Fitting a minibinder to a BolA-family protein

A binder for this site had to cover hydrophobic side chains set among arginines and histidines, whose polar groups are costly to pull out of water unless they find new partners. The target was a BolA-family transcriptional regulator from Betaproteobacteria, and the starting design was a helical minibinder of 93 residues. All structures here were modeled, so every effect on binding is a prediction rather than a measurement.

Target sequence: MTRRARIEALLQQALNPEFLNVTDDSAAHAGHGGFDAEGSHFRVRIVSARFAGASRLARHRLVYDALASMMHHEIHALVLDCQAPGEALQAGSSDKPETA

Starting design: MSAEEIAEELILVLDEVMEVVEDLDDAAEIFHIFLPLFESKDKEEAVRRVLERAAKSPVFRKYFKKEMAKGKKLSKEQAERYERVLKLLEAAQ

Predicted complex (target, then binder):
Amino acid sequence: MTRRARIEALLQQALNPEFLNVTDDSAAHAGHGGFDAEGSHFRVRIVSARFAGASRLARHRLVYDALASMMHHEIHALVLDCQAPGEALQAGSSDKPETA
Amino acid sequence: MSAEEIAEELILVLDEVMEVVEDLDDAAEIFHIFLPLFESKDKEEAVRRVLERAAKSPVFRKYFKKEMAKGKKLSKEQAERYERVLKLLEAAQ
Repeated sequence: MTRRARIEALLQQALNPEFLNVTDDSAAHAGHGGFDAEGSHFRVRIVSARFAGASRLARHRLVYDALASMMHHEIHALVLDCQAPGEALQAGSSDKPETA
Repeated sequence: MSAEEIAEELILVLDEVMEVVEDLDDAAEIFHIFLPLFESKDKEEAVRRVLERAAKSPVFRKYFKKEMAKGKKLSKEQAERYERVLKLLEAAQ
């Protein structure tokens, strides 16, 4: 199972999202040569009712807690877009927003 | 500002800085500087630790200054936030 797929599985389990997209950004940031062919830099777009009424800090903590087993060794950078249902209707937060 | 309010501002800065970081090692360093916000149970200590580490990191300062230098492209809210965070970083040195 790839790191991206493991991130997806962990977030599905912990946060039961209505929408989840995990992108591996590592290749786009210039090829790390050598022995680590797996991605280590990820972007996450997630819509979950668990974020409703939660501060930006609380939302980030929910994600980081869900991914704790992968931090420090498998995830070297993580960029988050965490929204509650209804907030995702401001689709300008992504470059392909028409899908909601 | 409370620790909660400072943490909220630091997360916004992190997100904005990470959008412009292209070097994987730089991104990893910045990411690790901010981890205490998300892993520590003590918000006040986490904020203090992040500010101290960020203030001492040439990598973070490079990208933060790059973002601040976009002044005319920043929203008023972003510019005011960056100014507040800069003062916190200076106080933490």

At the outset, the binder's first helix lay against target residues S55, R56, L57 and H60 and reached strand residues R43 and V79. Its second helix ran from target H41 past H76 to Y64 and R61. Each round modified the best design so far, and substitutions were carried forward only when the variant scored above it.

Round 1 changed F to G at position 31 and E to M at position 39, and predicted affinity fell sharply. On the second helix, F31 had nestled against target Y64, M71, H76, A77 and L78, whereas glycine held no lasting contact. Methionine also gave up the hydrogen bond to target H72. Either loss could have mattered, as could glycine's tendency to loosen helices.

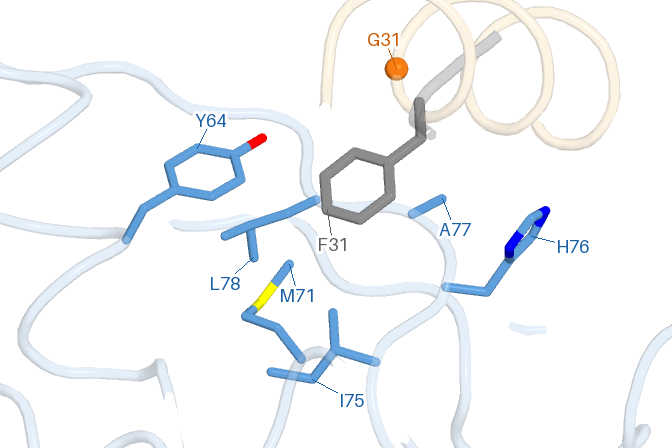
F to G at position 31 near target Y64, M71 and H76, with the old side chain gray, the new one orange and target residues blue. The close-ups each come from a single predicted structure, whose polar contacts are dashed; some don't hold up in repeat predictions, and the text doesn't count them.

Round 2, I to Y at position 11 with A to L at position 28, scored far below the starting design. I11 had rested on target R56, L57 and H60, and A28 on target H76. The variant could not be placed reliably, so crowding by the larger side chains is only a guess.

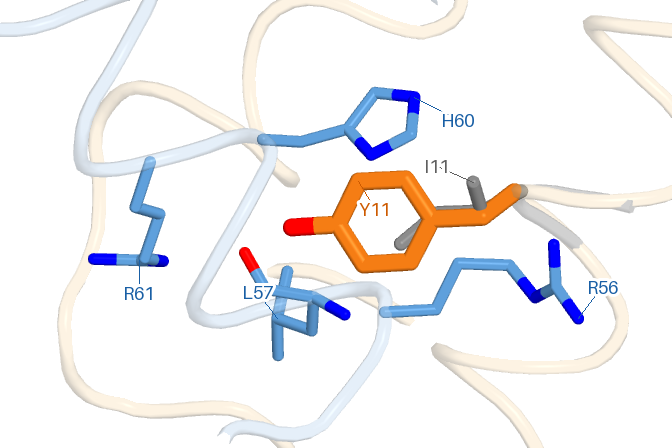
I to Y at position 11, overlaid on the earlier pose beside target R56, L57 and H60.

In round 3, E to D at position 19 and L to N at position 37 were computed to be strongly unfavorable. E19 had formed a salt bridge with target R43, and the L37 backbone a hydrogen bond with target R61. Aspartate's shorter reach may have hurt, but no dependable pose emerged to show it.

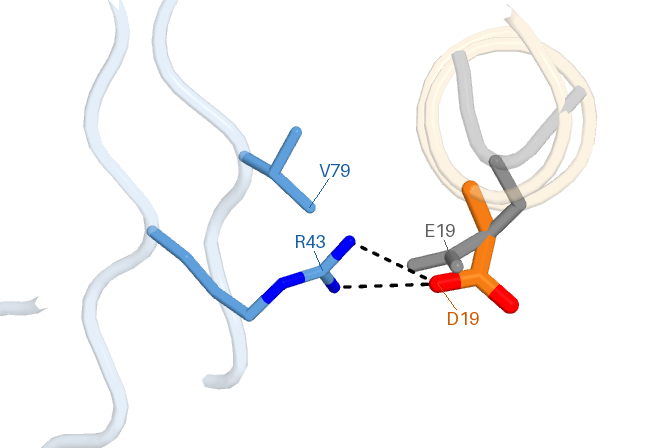
E to D at position 19, with target R43 and V79.

Round 4 brought F to W at position 31 and K to A at position 41, leaving predicted affinity about level. Tryptophan kept most of phenylalanine's packing, though not against target Y64, which suggests room for another kind of ring. Binder loop residue K41 had only grazed target R61 and had little to lose.

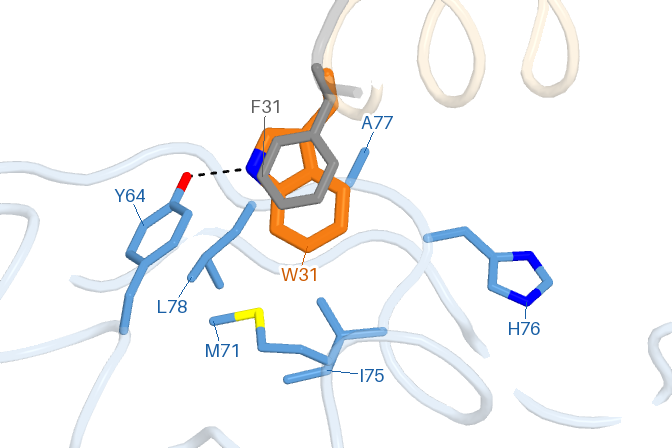
F to W at position 31, among target Y64, M71, H76 and L78.

With L to Y at position 12 and E to R at position 22 in round 5, predicted affinity rose, and both were kept. Tyrosine touched target R56 more lightly than leucine had, while loop position 22 still only brushed target H29. These contacts hardly explain the gain, although binder D15 acquired a hydrogen bond to target H60.

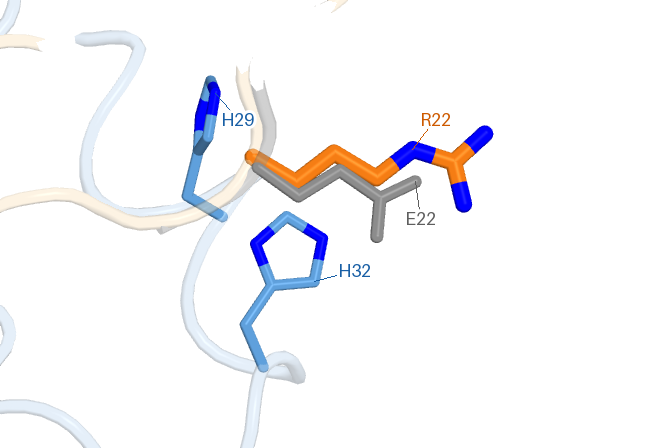
E to R at position 22, near target H29 and H32.

Round 6 paired F to E at position 31 with S to N at position 40 and scored far below the best design so far. Glutamate hydrogen-bonded to target Y64 but lost the packing on M71, I75, H76 and L78. Position 40 retained its backbone bond to target R61, so a charge in a partly hydrophobic pocket seems the likelier cause.

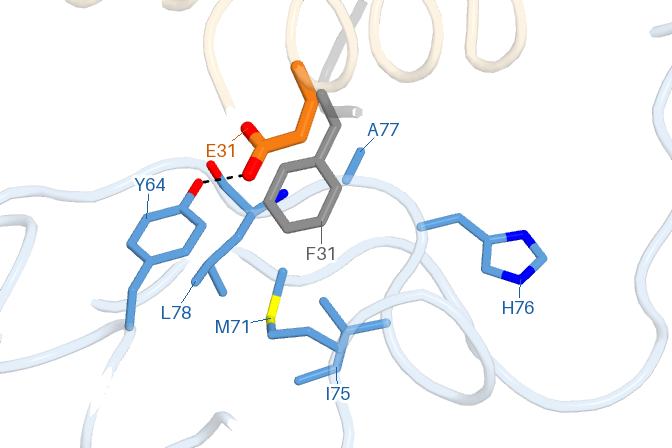
F to E at position 31, facing target Y64, M71 and A77.

In round 7, Y to E at position 12 and L to Y at position 37 made predicted affinity fall steeply. Glutamate gained a salt bridge with target R56, while position 37 traded its backbone hydrogen bond to target R61 for packing on L57. The new contacts apparently did not repay what was disturbed.

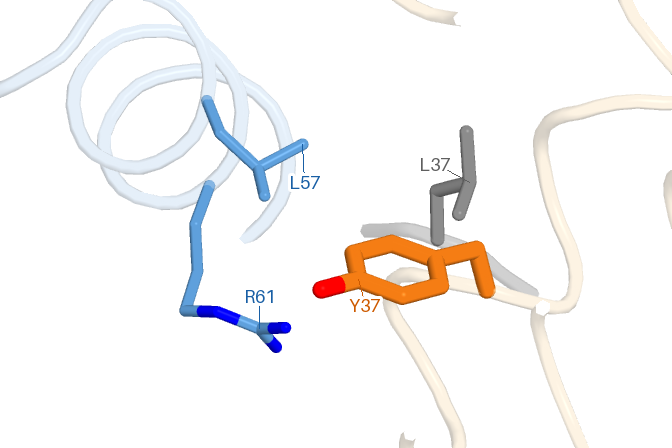
L to Y at position 37, beside target L57 and R61.

Round 8, E to N at position 8 with I to Y at position 11, was computed to be highly unfavorable. E8 had hydrogen-bonded to target S55 and the backbone of R56 and L57, at the start of a helix, where exposed amides suit a carboxylate. Asparagine is shorter and neutral, but the pose was uncertain, and tyrosine in place of the well-packed I11 was equally suspect.

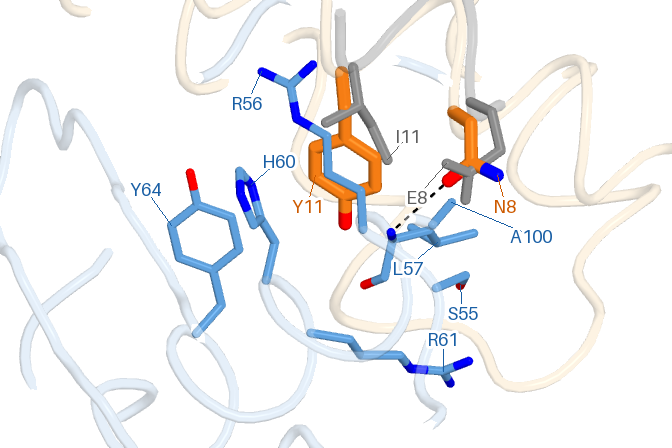
E to N at position 8 and I to Y at position 11, near target S55, R56, L57 and H60.

Round 9 combined D to L at position 15 with F to S at position 38, and predicted affinity fell a long way. The substitutions removed a hydrogen-bond partner for target H60 and a ring covering target L57, H60, R61 and Y64. Both losses plausibly hurt, though the variant had no trustworthy pose.

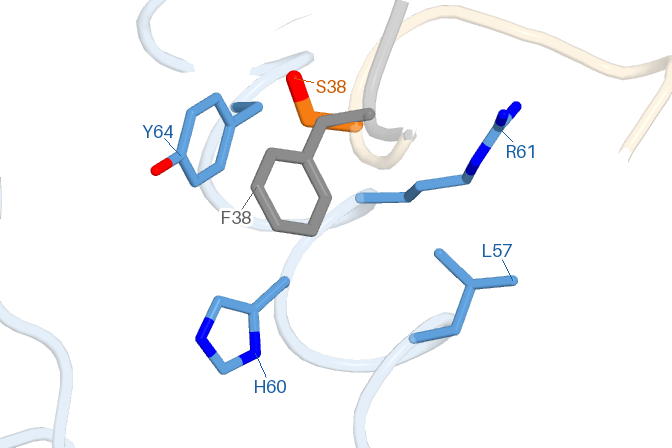
F to S at position 38, overlaid on the earlier pose with target L57, H60, R61 and Y64.

In round 10, L to E at position 24 and F to H at position 31 scored above the best design so far and were carried forward. E24 still leaned on target H41, without leucine's contact to H29. H31 packed on target Y64, H76 and A77 and hydrogen-bonded to Y64 and the L78 backbone. A polar ring may suit this pocket by filling space while satisfying its polar groups.

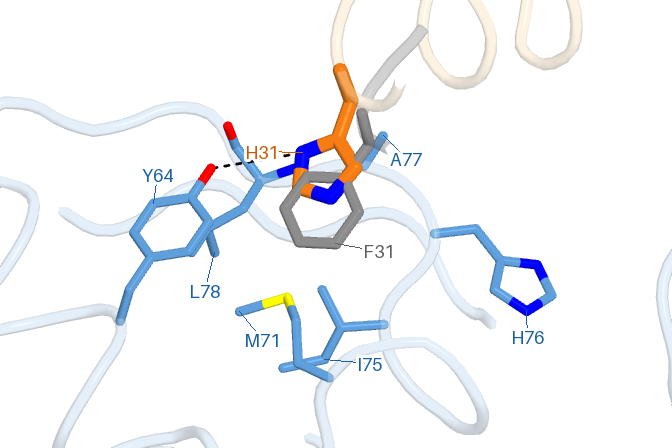
F to H at position 31, among target Y64, H76, A77 and L78.

Round 11 tried Y to E at position 12 and H to F at position 31, and predicted affinity fell. Y12 had by then settled against target R56, a contact glutamate did not keep. The binder took a different pose, with F31 against target L57, H60, R61 and Y64, so restoring a residue did not restore its old surroundings.

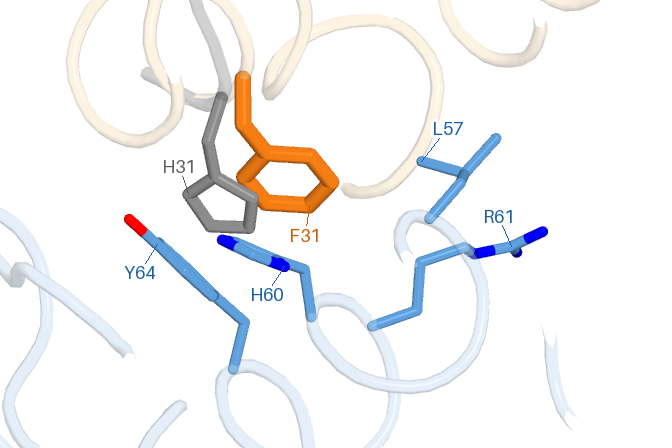
H to F at position 31, with the old binder laid onto the new pose beside target L57, H60, R61 and Y64.

Round 12, I to V at position 11 with K to L at position 43, was computed to be favorable, and both stayed. Valine preserved the packing on target R56, L57 and H60. On the third helix, leucine met target L57 as lysine had, perhaps as a better hydrophobic match. Binder R81 also no longer sat near target R56, possibly easing repulsion.

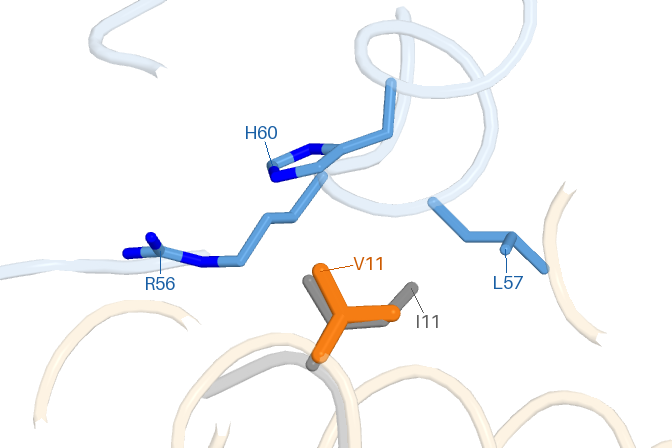
I to V at position 11, against target R56, L57 and H60.

After A to Y at position 27 and L to D at position 37 in round 13, the variant scored far below the best design so far. Alanine had skimmed target H41, H76 and A77, and the L37 backbone had bonded to target R61. Tyrosine may not have fitted, or aspartate may have unsettled the helix; no reliable pose was available to decide.

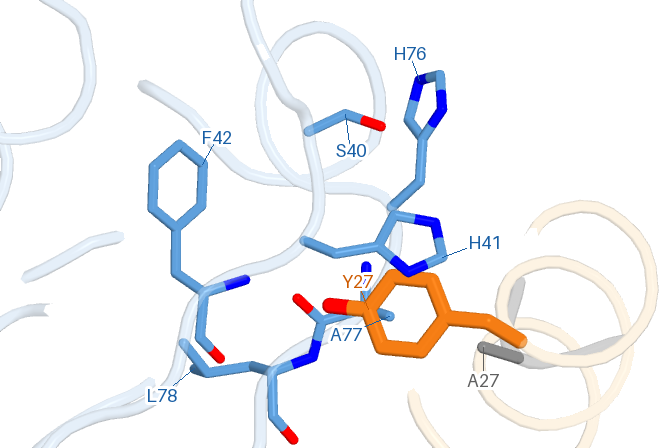
A to Y at position 27, overlaid on the earlier pose near target H41, H76 and A77.

Round 14 changed E to Y at position 8 and E to F at position 24, with a large fall in predicted affinity. F24 kept contact with target H41 and spread onto S26, H29 and D36. Y8, however, lost the whole network around target S55, which probably outweighed the added packing.

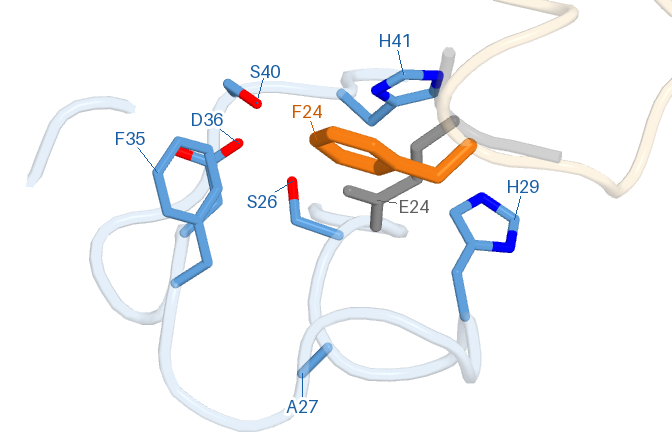
E to F at position 24, with target S26, H29, D36 and H41.

In round 15, A to L at position 7 and A to Y at position 28 were computed to be very unfavorable. Light touches became packing, on target L57 and H76 respectively. Yet binder E8 lost packing on target S55 and R56, and binder H31 its hydrogen bond to target Y64, as though the added bulk had displaced them.

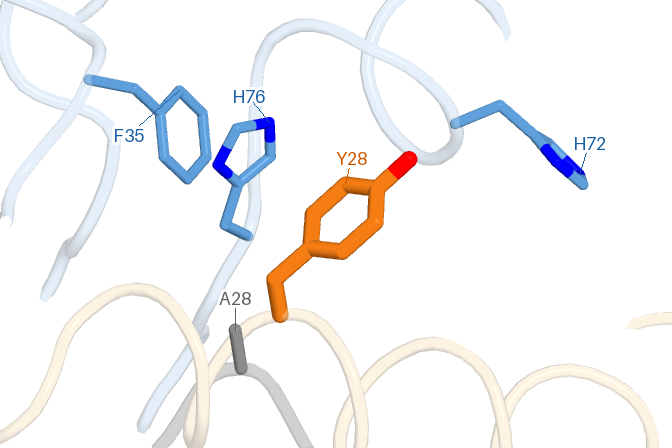
A to Y at position 28, near target F35, H72 and H76.

Round 16, A to V at position 7 with E to Q at position 39, scored below the best design so far. V7 pressed on target L57, but binder E8 and V11 lost their packing there. Glutamine also dropped the hydrogen bond to target H72, and binder R81 again approached target R56. Any of these could have contributed.

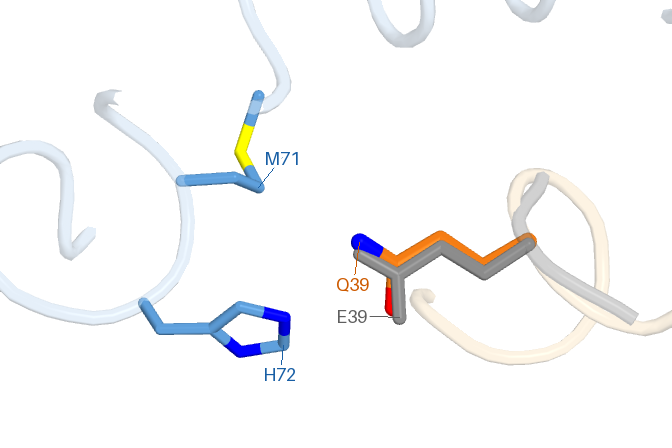
E to Q at position 39, beside target M71 and H72.

With E to M at position 19 and A to S at position 27 in round 17, predicted affinity held roughly steady, and neither was kept. Methionine only grazed target R43 and V79, suggesting that the lost salt bridge to R43 was dispensable. Serine, like alanine, made only glancing contact with target H41 and A77.

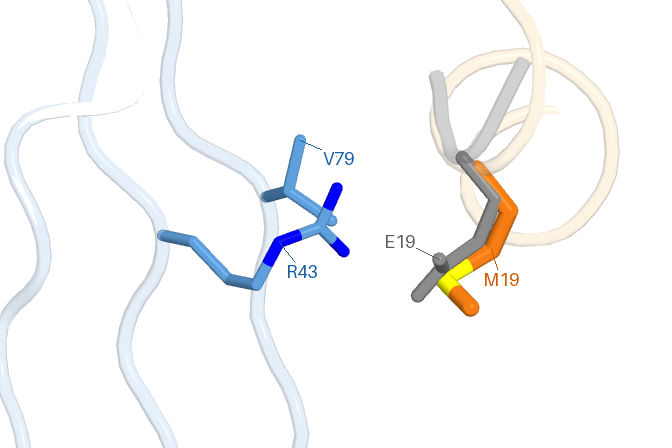
E to M at position 19, with target R43 and V79.

Round 18 introduced V to W at position 11 and A to L at position 27, and predicted affinity fell heavily. Tryptophan gained a hydrogen bond to target H60 but left L57, while leucine packed on target H41 and A77. Binder E8 lost its bonds to target S55 and the R56 backbone, perhaps pushed away by the extra bulk.

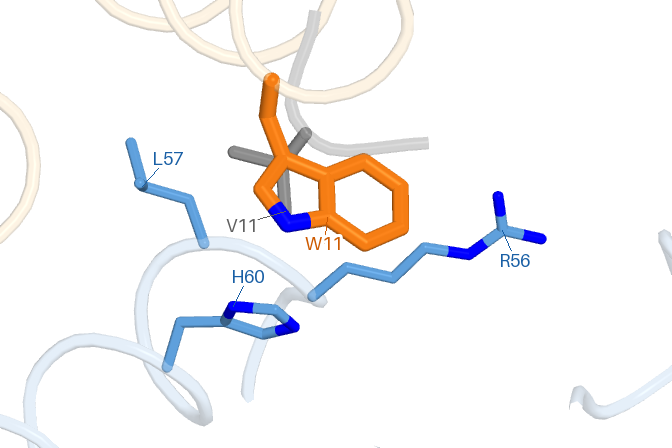
V to W at position 11, near target R56, L57 and H60.

The best design overall came from round 12 and scored far above the start, carrying V11, Y12, R22, E24, H31 and L43.

Final design: MSAEEIAEELVYVLDEVMEVVRDEDDAAEIHHIFLPLFESKDLEEAVRRVLERAAKSPVFRKYFKKEMAKGKKLSKEQAERYERVLKLLEAAQ

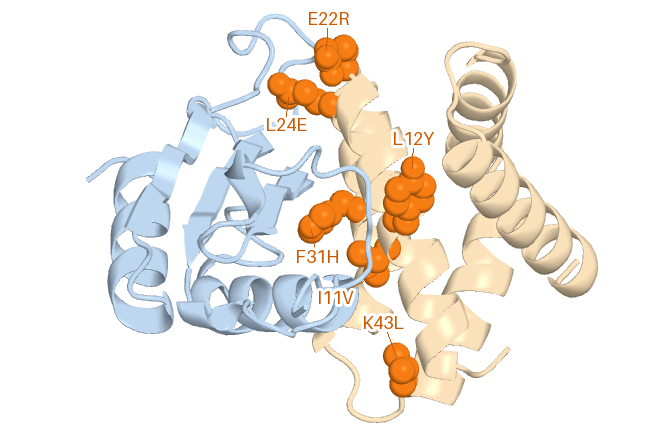
The final complex, with the target pale blue, the binder pale orange and side chains that differ from the start as orange spheres.

Because substitutions came in pairs, the preferences of single positions remain inferences. On the first helix, the predictions favored glutamate at position 8 to cap the target helix beside S55, and a compact hydrophobic residue at 11. Binder Y12 and D15 completed that patch against target R56 and H60. Farther along, the predictions favored a ring at 31, preferably histidine bonded to target Y64, along with phenylalanine at 38, glutamate at 39 facing target H72, and leucine at 43 against target L57.

They disfavored glycine or glutamate at 31, replacement of the leucine at 37, whose backbone met target R61, and bulky side chains at 11, 27 or 28. Above all, the predictions favored preserving the hydrogen bonds of binder positions 8 and 31 over adding packing at their expense.